Interviewer: The target is the ribonuclease P protein component from Planctomycetia.

Target sequence: MAFRFQKSDRLLTSFEFQRVYESGMHAADDTLVVIVSPNSLAISRLGLAVSRKAGNAVMRNCWKRRIREAFRTTRSDFPIGLDIVVRPRKGGTPDSRLIHQSLSRLINKASKKTDSQSSSGGMTG

Starting nanobody: QVKLQESGGGLVQPGGSLRLSCASSVPIDDFIIMGWYRQAPGKQRELVAGIFDDGRTVYADSVKGRFTISRDDAKNTVFLQMNSLTTEDTAVYYCNALYIDDDTRRRYWGQGTQVTVSS

The two are predicted to dock like this:
């Protein structure tokens, strides 16, 4: 299996990000926040939302690189046809092992919420 | 409780300008998106502009080039500069903020401020 991250695998516009945030379902752990929304494509696409709160430029590039790697290597573990926004969790570290563990699990958790048969998994404070 | 307070609305002639402000009772860097929606009489509420916590902005096609969204984190305030206004911009403008943590997604709205563009 070829692990390749292609340009068609990316969310590119602010409107694409807006739509995922507006209508998407989310899941989070201590490392990542993931928001997913179904698309009408035969592929899943990745959007990276790494704010300046995640650190300096070196740190932000580390987050981006490691999230892209995890997406590329674990994409067979989650459904196709999703637009997926991934954010560092507040206080998280860009540890490659933690990111790999979290990404597939959180995408699957969030994608189950988009199923009309799934129970709402709301949390209260 | 999160509170969003809009100001800066009013009556303006076509071609004029207004600047809306939205002050938040909590730090605005806690929100993934802040922005502005508007609702004209008899129409559905629509997105006008948004600003993300990573600096991206989004604009409705009808306002691109005329409206500018910005933020001042020190003042916990988001601004919408509206230039070259037309009667089609007449609406109630609502500040909106989206917060996401853990399994919770919360959306907060202001009370709205009226913008009327009329000769």
């Amino acid at each position: 299996m070829a692990f390749r991250f292609q340009k068609s695998d990316r969310l590119l516009t602010s409107f694409e990000f807006q739509r995922v945030y507006e209508s998407g379902m989310h899941a989070a752990d201590d490392t990542l926040v993931v928001i997913v929304s179904p698309n009408s494509l035969a592929i899943s696409r990745l959007g990276l939302a790494v704010s300046r709160k995640a650190g300096n430029a070196v740190m932000r590039n580390c987050w981006k690189r490691r999230i892209r790697e995890a997406f590329r290597t674990t994409r067979s573990d989650f459904p196709i046809g999703l637009d997926i926004v991934v954010r560092p969790r507040k206080g998280g570290t860009p540890d490659s092992r933690l990111i790999h563990q979290s990404l597939s699990r959180l995408i699957n958790k969030a994608s189950k919420k988009t199923d009309s048969q799934s129970s709402s998994g709301g949390m209260t404070g | 409780q999160v509170k969003l307070q809009e100001s800066g609305g009013g009556l303006v002639q076509p071609g004029g300008s207004l600047r809306l402000s939205c002050a938040s009772s909590v730090p605005i860097d806690d929100f993934i998106i802040m922005g502005w929606y508007r609702q004209a009489p008899g129409k559905q509420r629509e997105l006008v502009a948004g600003i993300f916590d990573d600096g991206r902005t989004v604009y409705a096609d009808s306002v691109k080039g005329r409206f500018t969204i910005s933020r001042d984190d020190a003042k916990n305030t988001v601004f919408l500069q509206m230039n070259s206004l037309t009667t089609e911009d007449t609406a109630v403008y609502y500040c909106n903020a989206l917060y996401i943590d853990d399994d919770t997604r919360r959306r907060y709205w202001g009370q709205g401020t009226q913008v009327t563009v009329s000769s």

Designer: Every structure and every effect on binding discussed here is computed, not measured.

Interviewer: Numbering sequentially along each chain, what does R to Q at position 107, in the binder's CDR3, do?

Designer: It is predicted to be harmful. R107 forms a salt bridge with the target's E22, whereas the shorter, uncharged glutamine finds no stable partner. That acidic spot seems to want a positive charge within reach. The starting design remains the incumbent, the best so far.

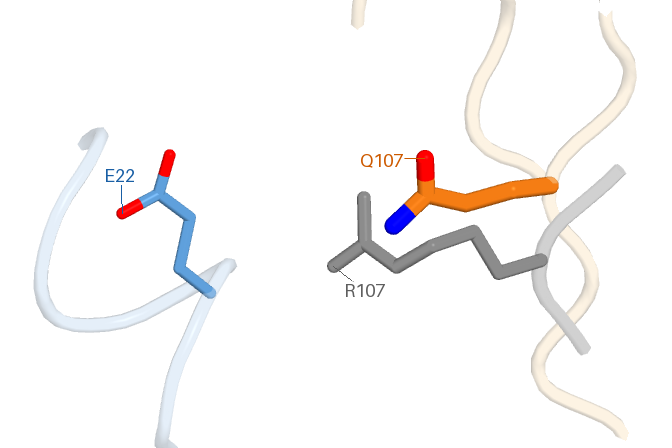
R to Q at position 107 beside the target's E22, with the old side chain gray, the new one orange and target residues blue. In every panel, a dashed line is a polar contact in that particular model; only those that persist from model to model count as bonds in the text.

Interviewer: What about I to V at position 32, in CDR1?

Designer: This replacement is predicted to be helpful, and the candidate becomes the incumbent. Both side chains rest against the target's Y21 and R87. Nearby, Y21 loses contact with the binder's I33 and gains it with I100. A slightly smaller hydrophobic group may let the loops settle better, though the contacts don't establish that.

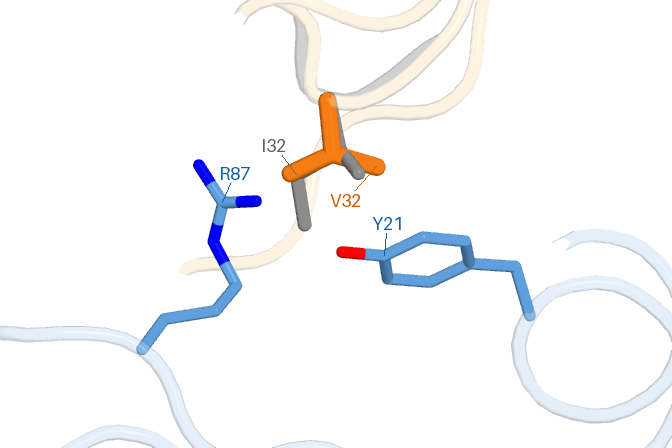
I to V at position 32, with the target's Y21 and R87.

Interviewer: And V to T at that same position?

Designer: The prediction is that it's harmful, so V32 stays. Threonine still meets the target's Y21, as the binder's I33 now does again, but it loses R87. It has nearly valine's shape, with a hydroxyl in place of a methyl, which suggests that this site prefers a fully nonpolar side chain.

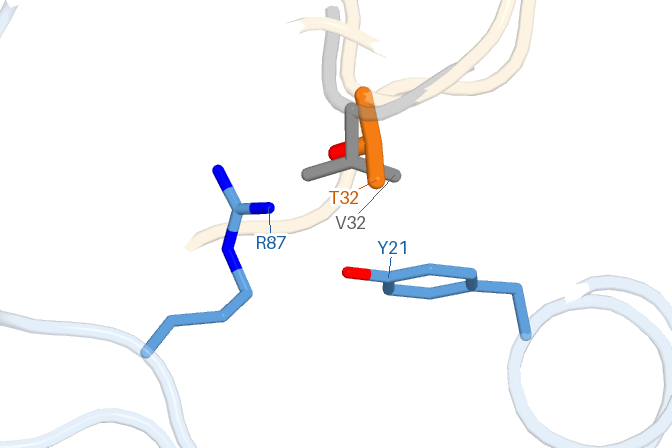
V to T at position 32, with the target's Y21 and R87.

Interviewer: How does D to L at position 102, in CDR3, fare?

Designer: It is predicted to be very helpful, giving a new incumbent. The backbone hydrogen bond to the target's H26 survives, while the salt bridge to its R89 gives way to leucine lying against that arginine. Arginine's long stem offers hydrophobic surface, and covering it may be worth more than an exposed charge pair. In this candidate the binder's neighboring D101 pairs with R89, so that charge still has a partner.

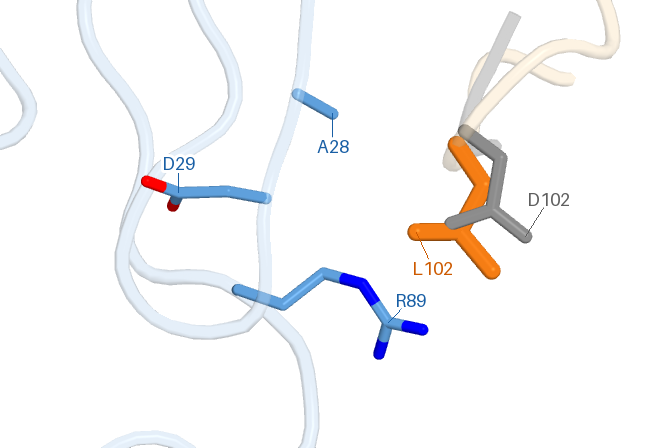
D to L at position 102, with the target's A28, D29 and R89.

Interviewer: What happens with D to W at position 53, in CDR2?

Designer: That is predicted to be severely harmful, and the incumbent stands. D53 touches the target's S51 and forms a salt bridge with its R87. Tryptophan keeps S51 and reaches Y21 and A49, but gives up the bridge. The binder's I100 and D101 engage R87 instead, while V32 loses it, and its R56 and T57 lose their hydrogen bonds to the target's L48 and S14. The bulky ring probably pushes CDR2 out of place.

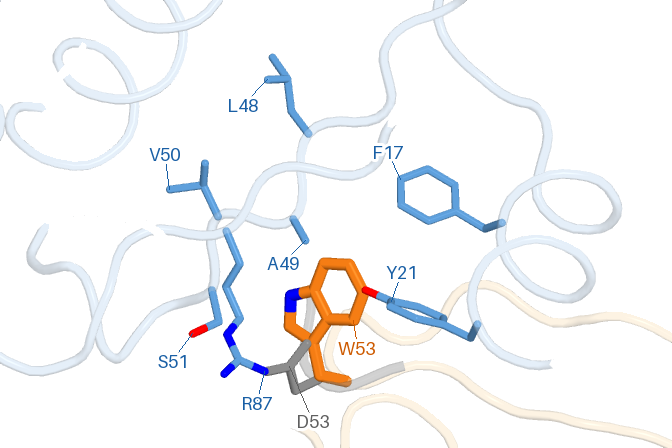
D to W at position 53, with target residues including Y21, A49, S51 and R87.

Interviewer: Staying in CDR2, what of R to M at position 56?

Designer: Harmless, by prediction, but no advance, so R56 is retained. Arginine leans on the target's F17 and donates a hydrogen bond to the backbone of L48. Methionine loses that bond, keeps F17 and adds S14. A long side chain covering this surface appears able to do the job without a charge.

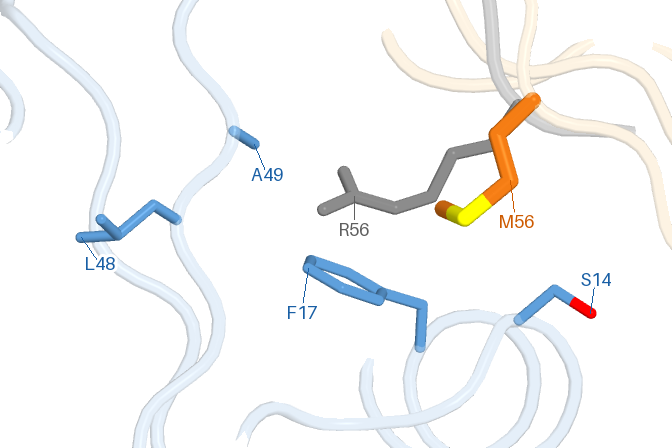
R to M at position 56, with the target's S14, F17, L48 and A49.

Interviewer: What does V to Q at position 58, also in CDR2, bring?

Designer: It is predicted to be very harmful, and valine stays. V58 sits against S14, F15 and Q18 on a target helix, and glutamine holds only Q18. The binder's I33 and F52 pick up contacts, but its framework suffers: Y37 loses its hydrogen bond to the target's E22, and L47 parts from Q18. A polar amide seems poorly suited to this patch.

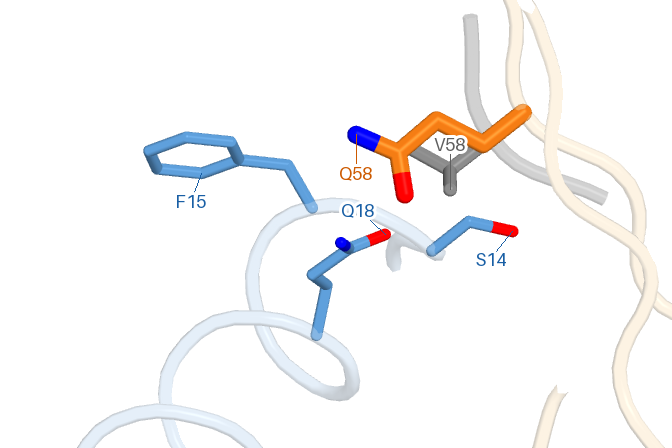
V to Q at position 58, with the target's S14, F15 and Q18.

Interviewer: Back in CDR3, how about L to P at position 98?

Designer: Here the prediction is strongly harmful, leaving the incumbent in place. Leucine presses against the target's Y21, which proline only grazes. The binder's R107 also trades its salt bridge with E22 for a hydrogen bond to that residue's backbone. Proline restricts the chain and lacks a backbone NH, so it may distort the base of the loop as well as uncover the tyrosine.

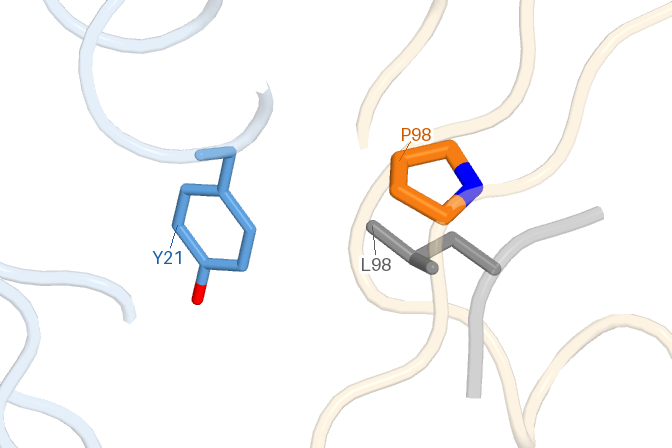
L to P at position 98, with the target's Y21.

Interviewer: And D to L at position 101, in the same loop?

Designer: The replacement is predicted to be very harmful and is dropped. D101 lies against the target's R89 and forms a salt bridge with it, while leucine makes no lasting contact with the target. With leucine already at 102, this likely removes the acid that R89 relies on. The same chemical change can have opposite effects at adjacent positions.

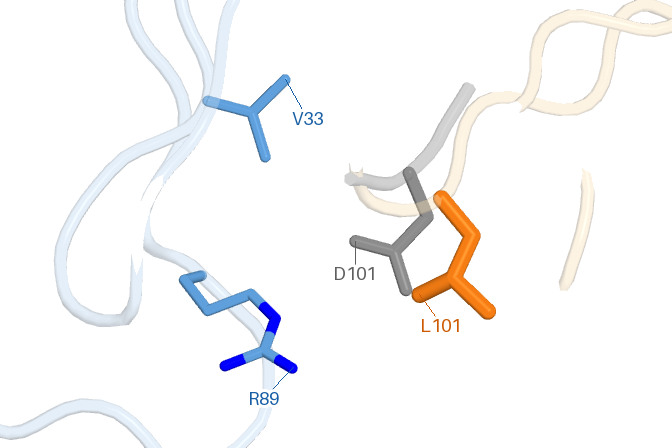
D to L at position 101, with the target's V33 and R89.

Interviewer: What comes of F to M at position 52, in CDR2?

Designer: Methionine is predicted to be helpful, and this candidate takes over as incumbent. F52 contacts the target's F17, Q18 and Y21. M52 keeps them all and extends to S14, while the binder's I33 gains Q18. A flexible hydrophobic chain can plausibly follow the helix surface more closely than a rigid ring.

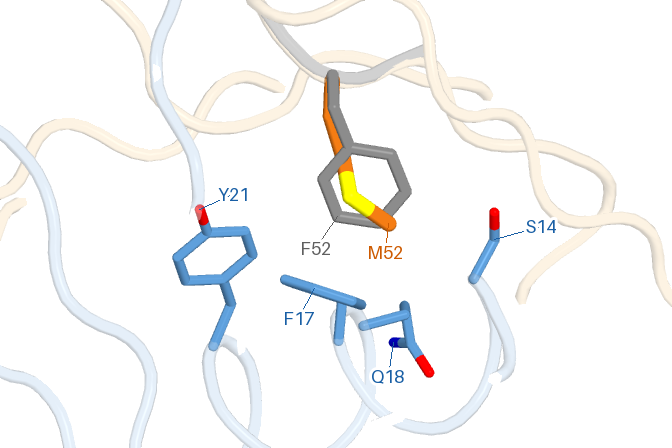
F to M at position 52, with the target's S14, F17, Q18 and Y21.

Interviewer: Returning to position 56, what about R to S?

Designer: It is predicted to be highly harmful, so arginine remains. In the incumbent, R56 covers the target's S14 and F17 and hydrogen-bonds to the L48 backbone. Serine merely brushes S14, and the binder's M52 loses Q18. Since methionine was tolerated earlier without that hydrogen bond, lost length and surface coverage are the likelier cause.

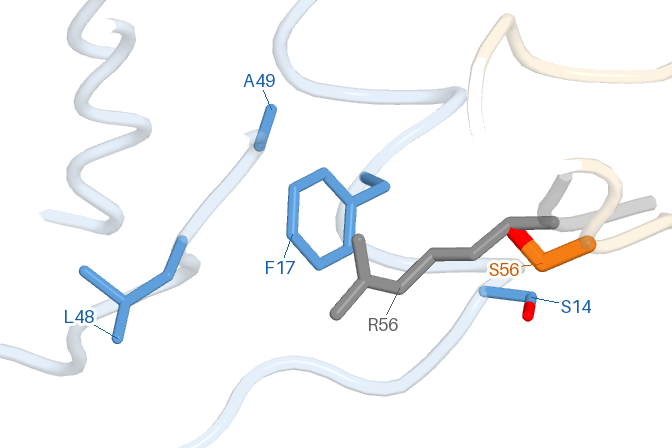
R to S at position 56, with the target's S14, F17, L48 and A49.

Interviewer: How does R to K at position 105, in CDR3, compare?

Designer: This one is predicted to be harmless, with no real gain, and isn't carried forward. Arginine hydrogen-bonds to the backbone of the target's Y21 and E22. Lysine does the same and adds G24, and the binder's I100 touches Y21. Either long, positive donor seems to suit the carbonyls at the end of this helix.

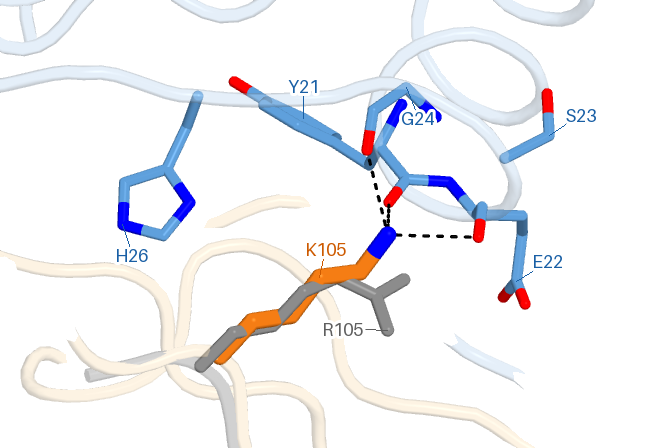
R to K at position 105, with target residues including Y21, E22 and G24.

Interviewer: And next door, T to I at position 104?

Designer: The predicted effect is neutral, so threonine is kept. Both residues only skim the target's H26. Extra hydrophobic surface presumably achieves little when there is almost nothing for it to cover.

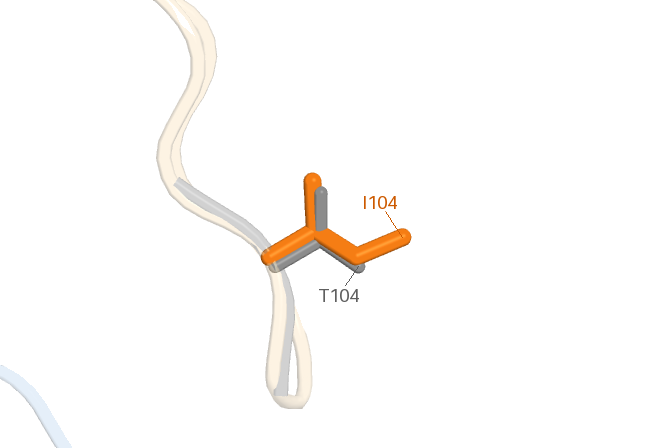
T to I at position 104, with no target residue near enough to be drawn.

Interviewer: What does M to W at position 52 do?

Designer: Tryptophan is predicted to be very harmful, and M52 holds its place. The ring contacts the target's F17, Q18 and Y21 but loses S14. The binder's I33 leaves Q18 and its D101 no longer nestles against R89, despite new contacts with the target's D29 and G24 elsewhere in CDR3. Methionine leads phenylalanine and is far ahead of tryptophan, which suggests limited room for rigid bulk.

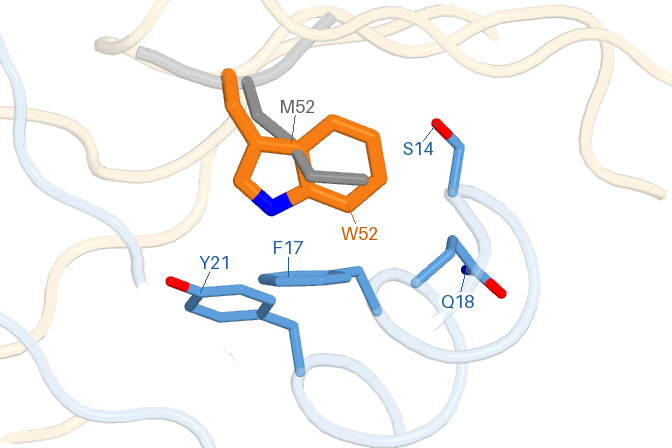
M to W at position 52, with the target's S14, F17, Q18 and Y21.

Interviewer: What about V to L at position 58?

Designer: It is predicted to be harmless, and the incumbent is unchanged. Valine now touches the target's S14 and Q18, whereas leucine touches F15 and Q18. Set beside the glutamine result, this implies that staying hydrophobic matters more here than exact shape.

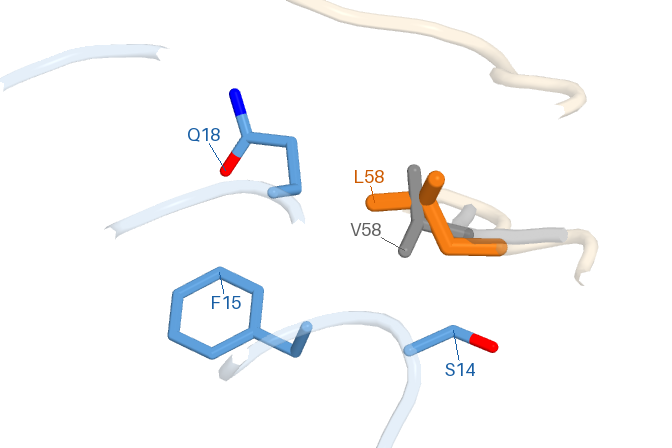
V to L at position 58, with the target's S14, F15 and Q18.

Interviewer: And D to G at position 54, in CDR2?

Designer: Glycine is predicted to be harmful, so it isn't adopted. D54 rests against the target's S51, and without a side chain that contact nearly vanishes. Glycine may also loosen the turn next to the binder's D53.

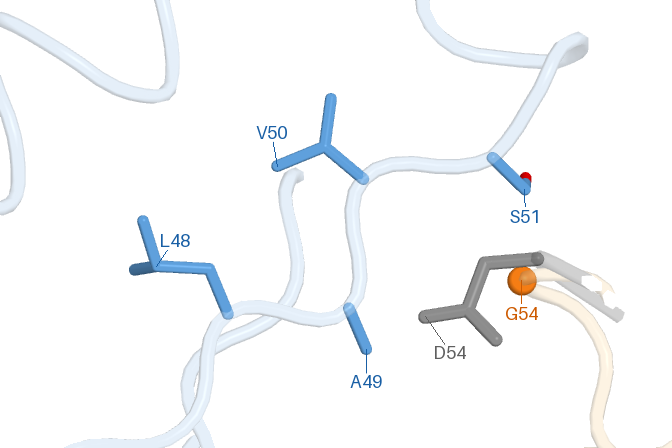
D to G at position 54, with the target's L48, A49, V50 and S51.

Interviewer: Which design comes out best overall?

Designer: The one carrying I to V at position 32, D to L at position 102 and F to M at position 52. It is predicted to be far better than the start, with a confidently modelled interface.

Final sequence: QVKLQESGGGLVQPGGSLRLSCASSVPIDDFVIMGWYRQAPGKQRELVAGIMDDGRTVYADSVKGRFTISRDDAKNTVFLQMNSLTTEDTAVYYCNALYIDLDTRRRYWGQGTQVTVSS

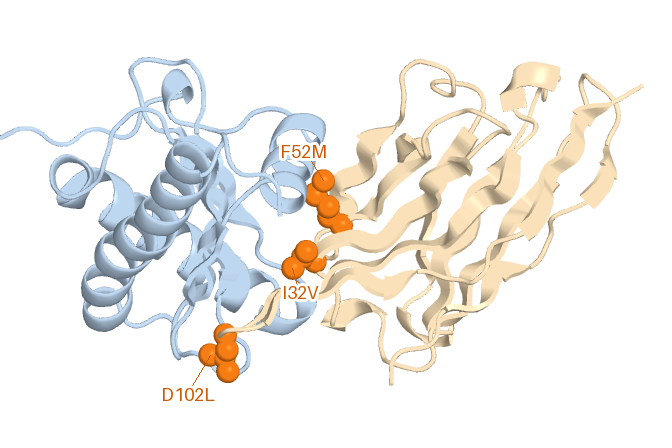
The final complex, with the target pale blue, the binder pale orange and the side chains that differ from the start as orange spheres.

Interviewer: So what does this target want from a binder?

Designer: The predictions favor well-fitted hydrophobic side chains along the target's helix from S14 to E22. That means valine at binder position 32 and leucine at 98 against Y21, flexible methionine at 52, and valine or leucine at 58. Position 56 needs length to cover F17, supplied by arginine or methionine.

Around that core, they favor keeping particular charges: the binder's D53 for the target's R87, D101 for R89 and R107 for E22. Leucine at 102 complements D101 by lying against R89. Arginine or lysine at 105 serves the end of the helix, and D54 maintains contact with the target's S51.

They argue against tryptophan at 52 or 53, polar replacements at 32 or 58, proline at 98, cutting back the side chain at 54 or 56, and removing the charge at 101 or 107.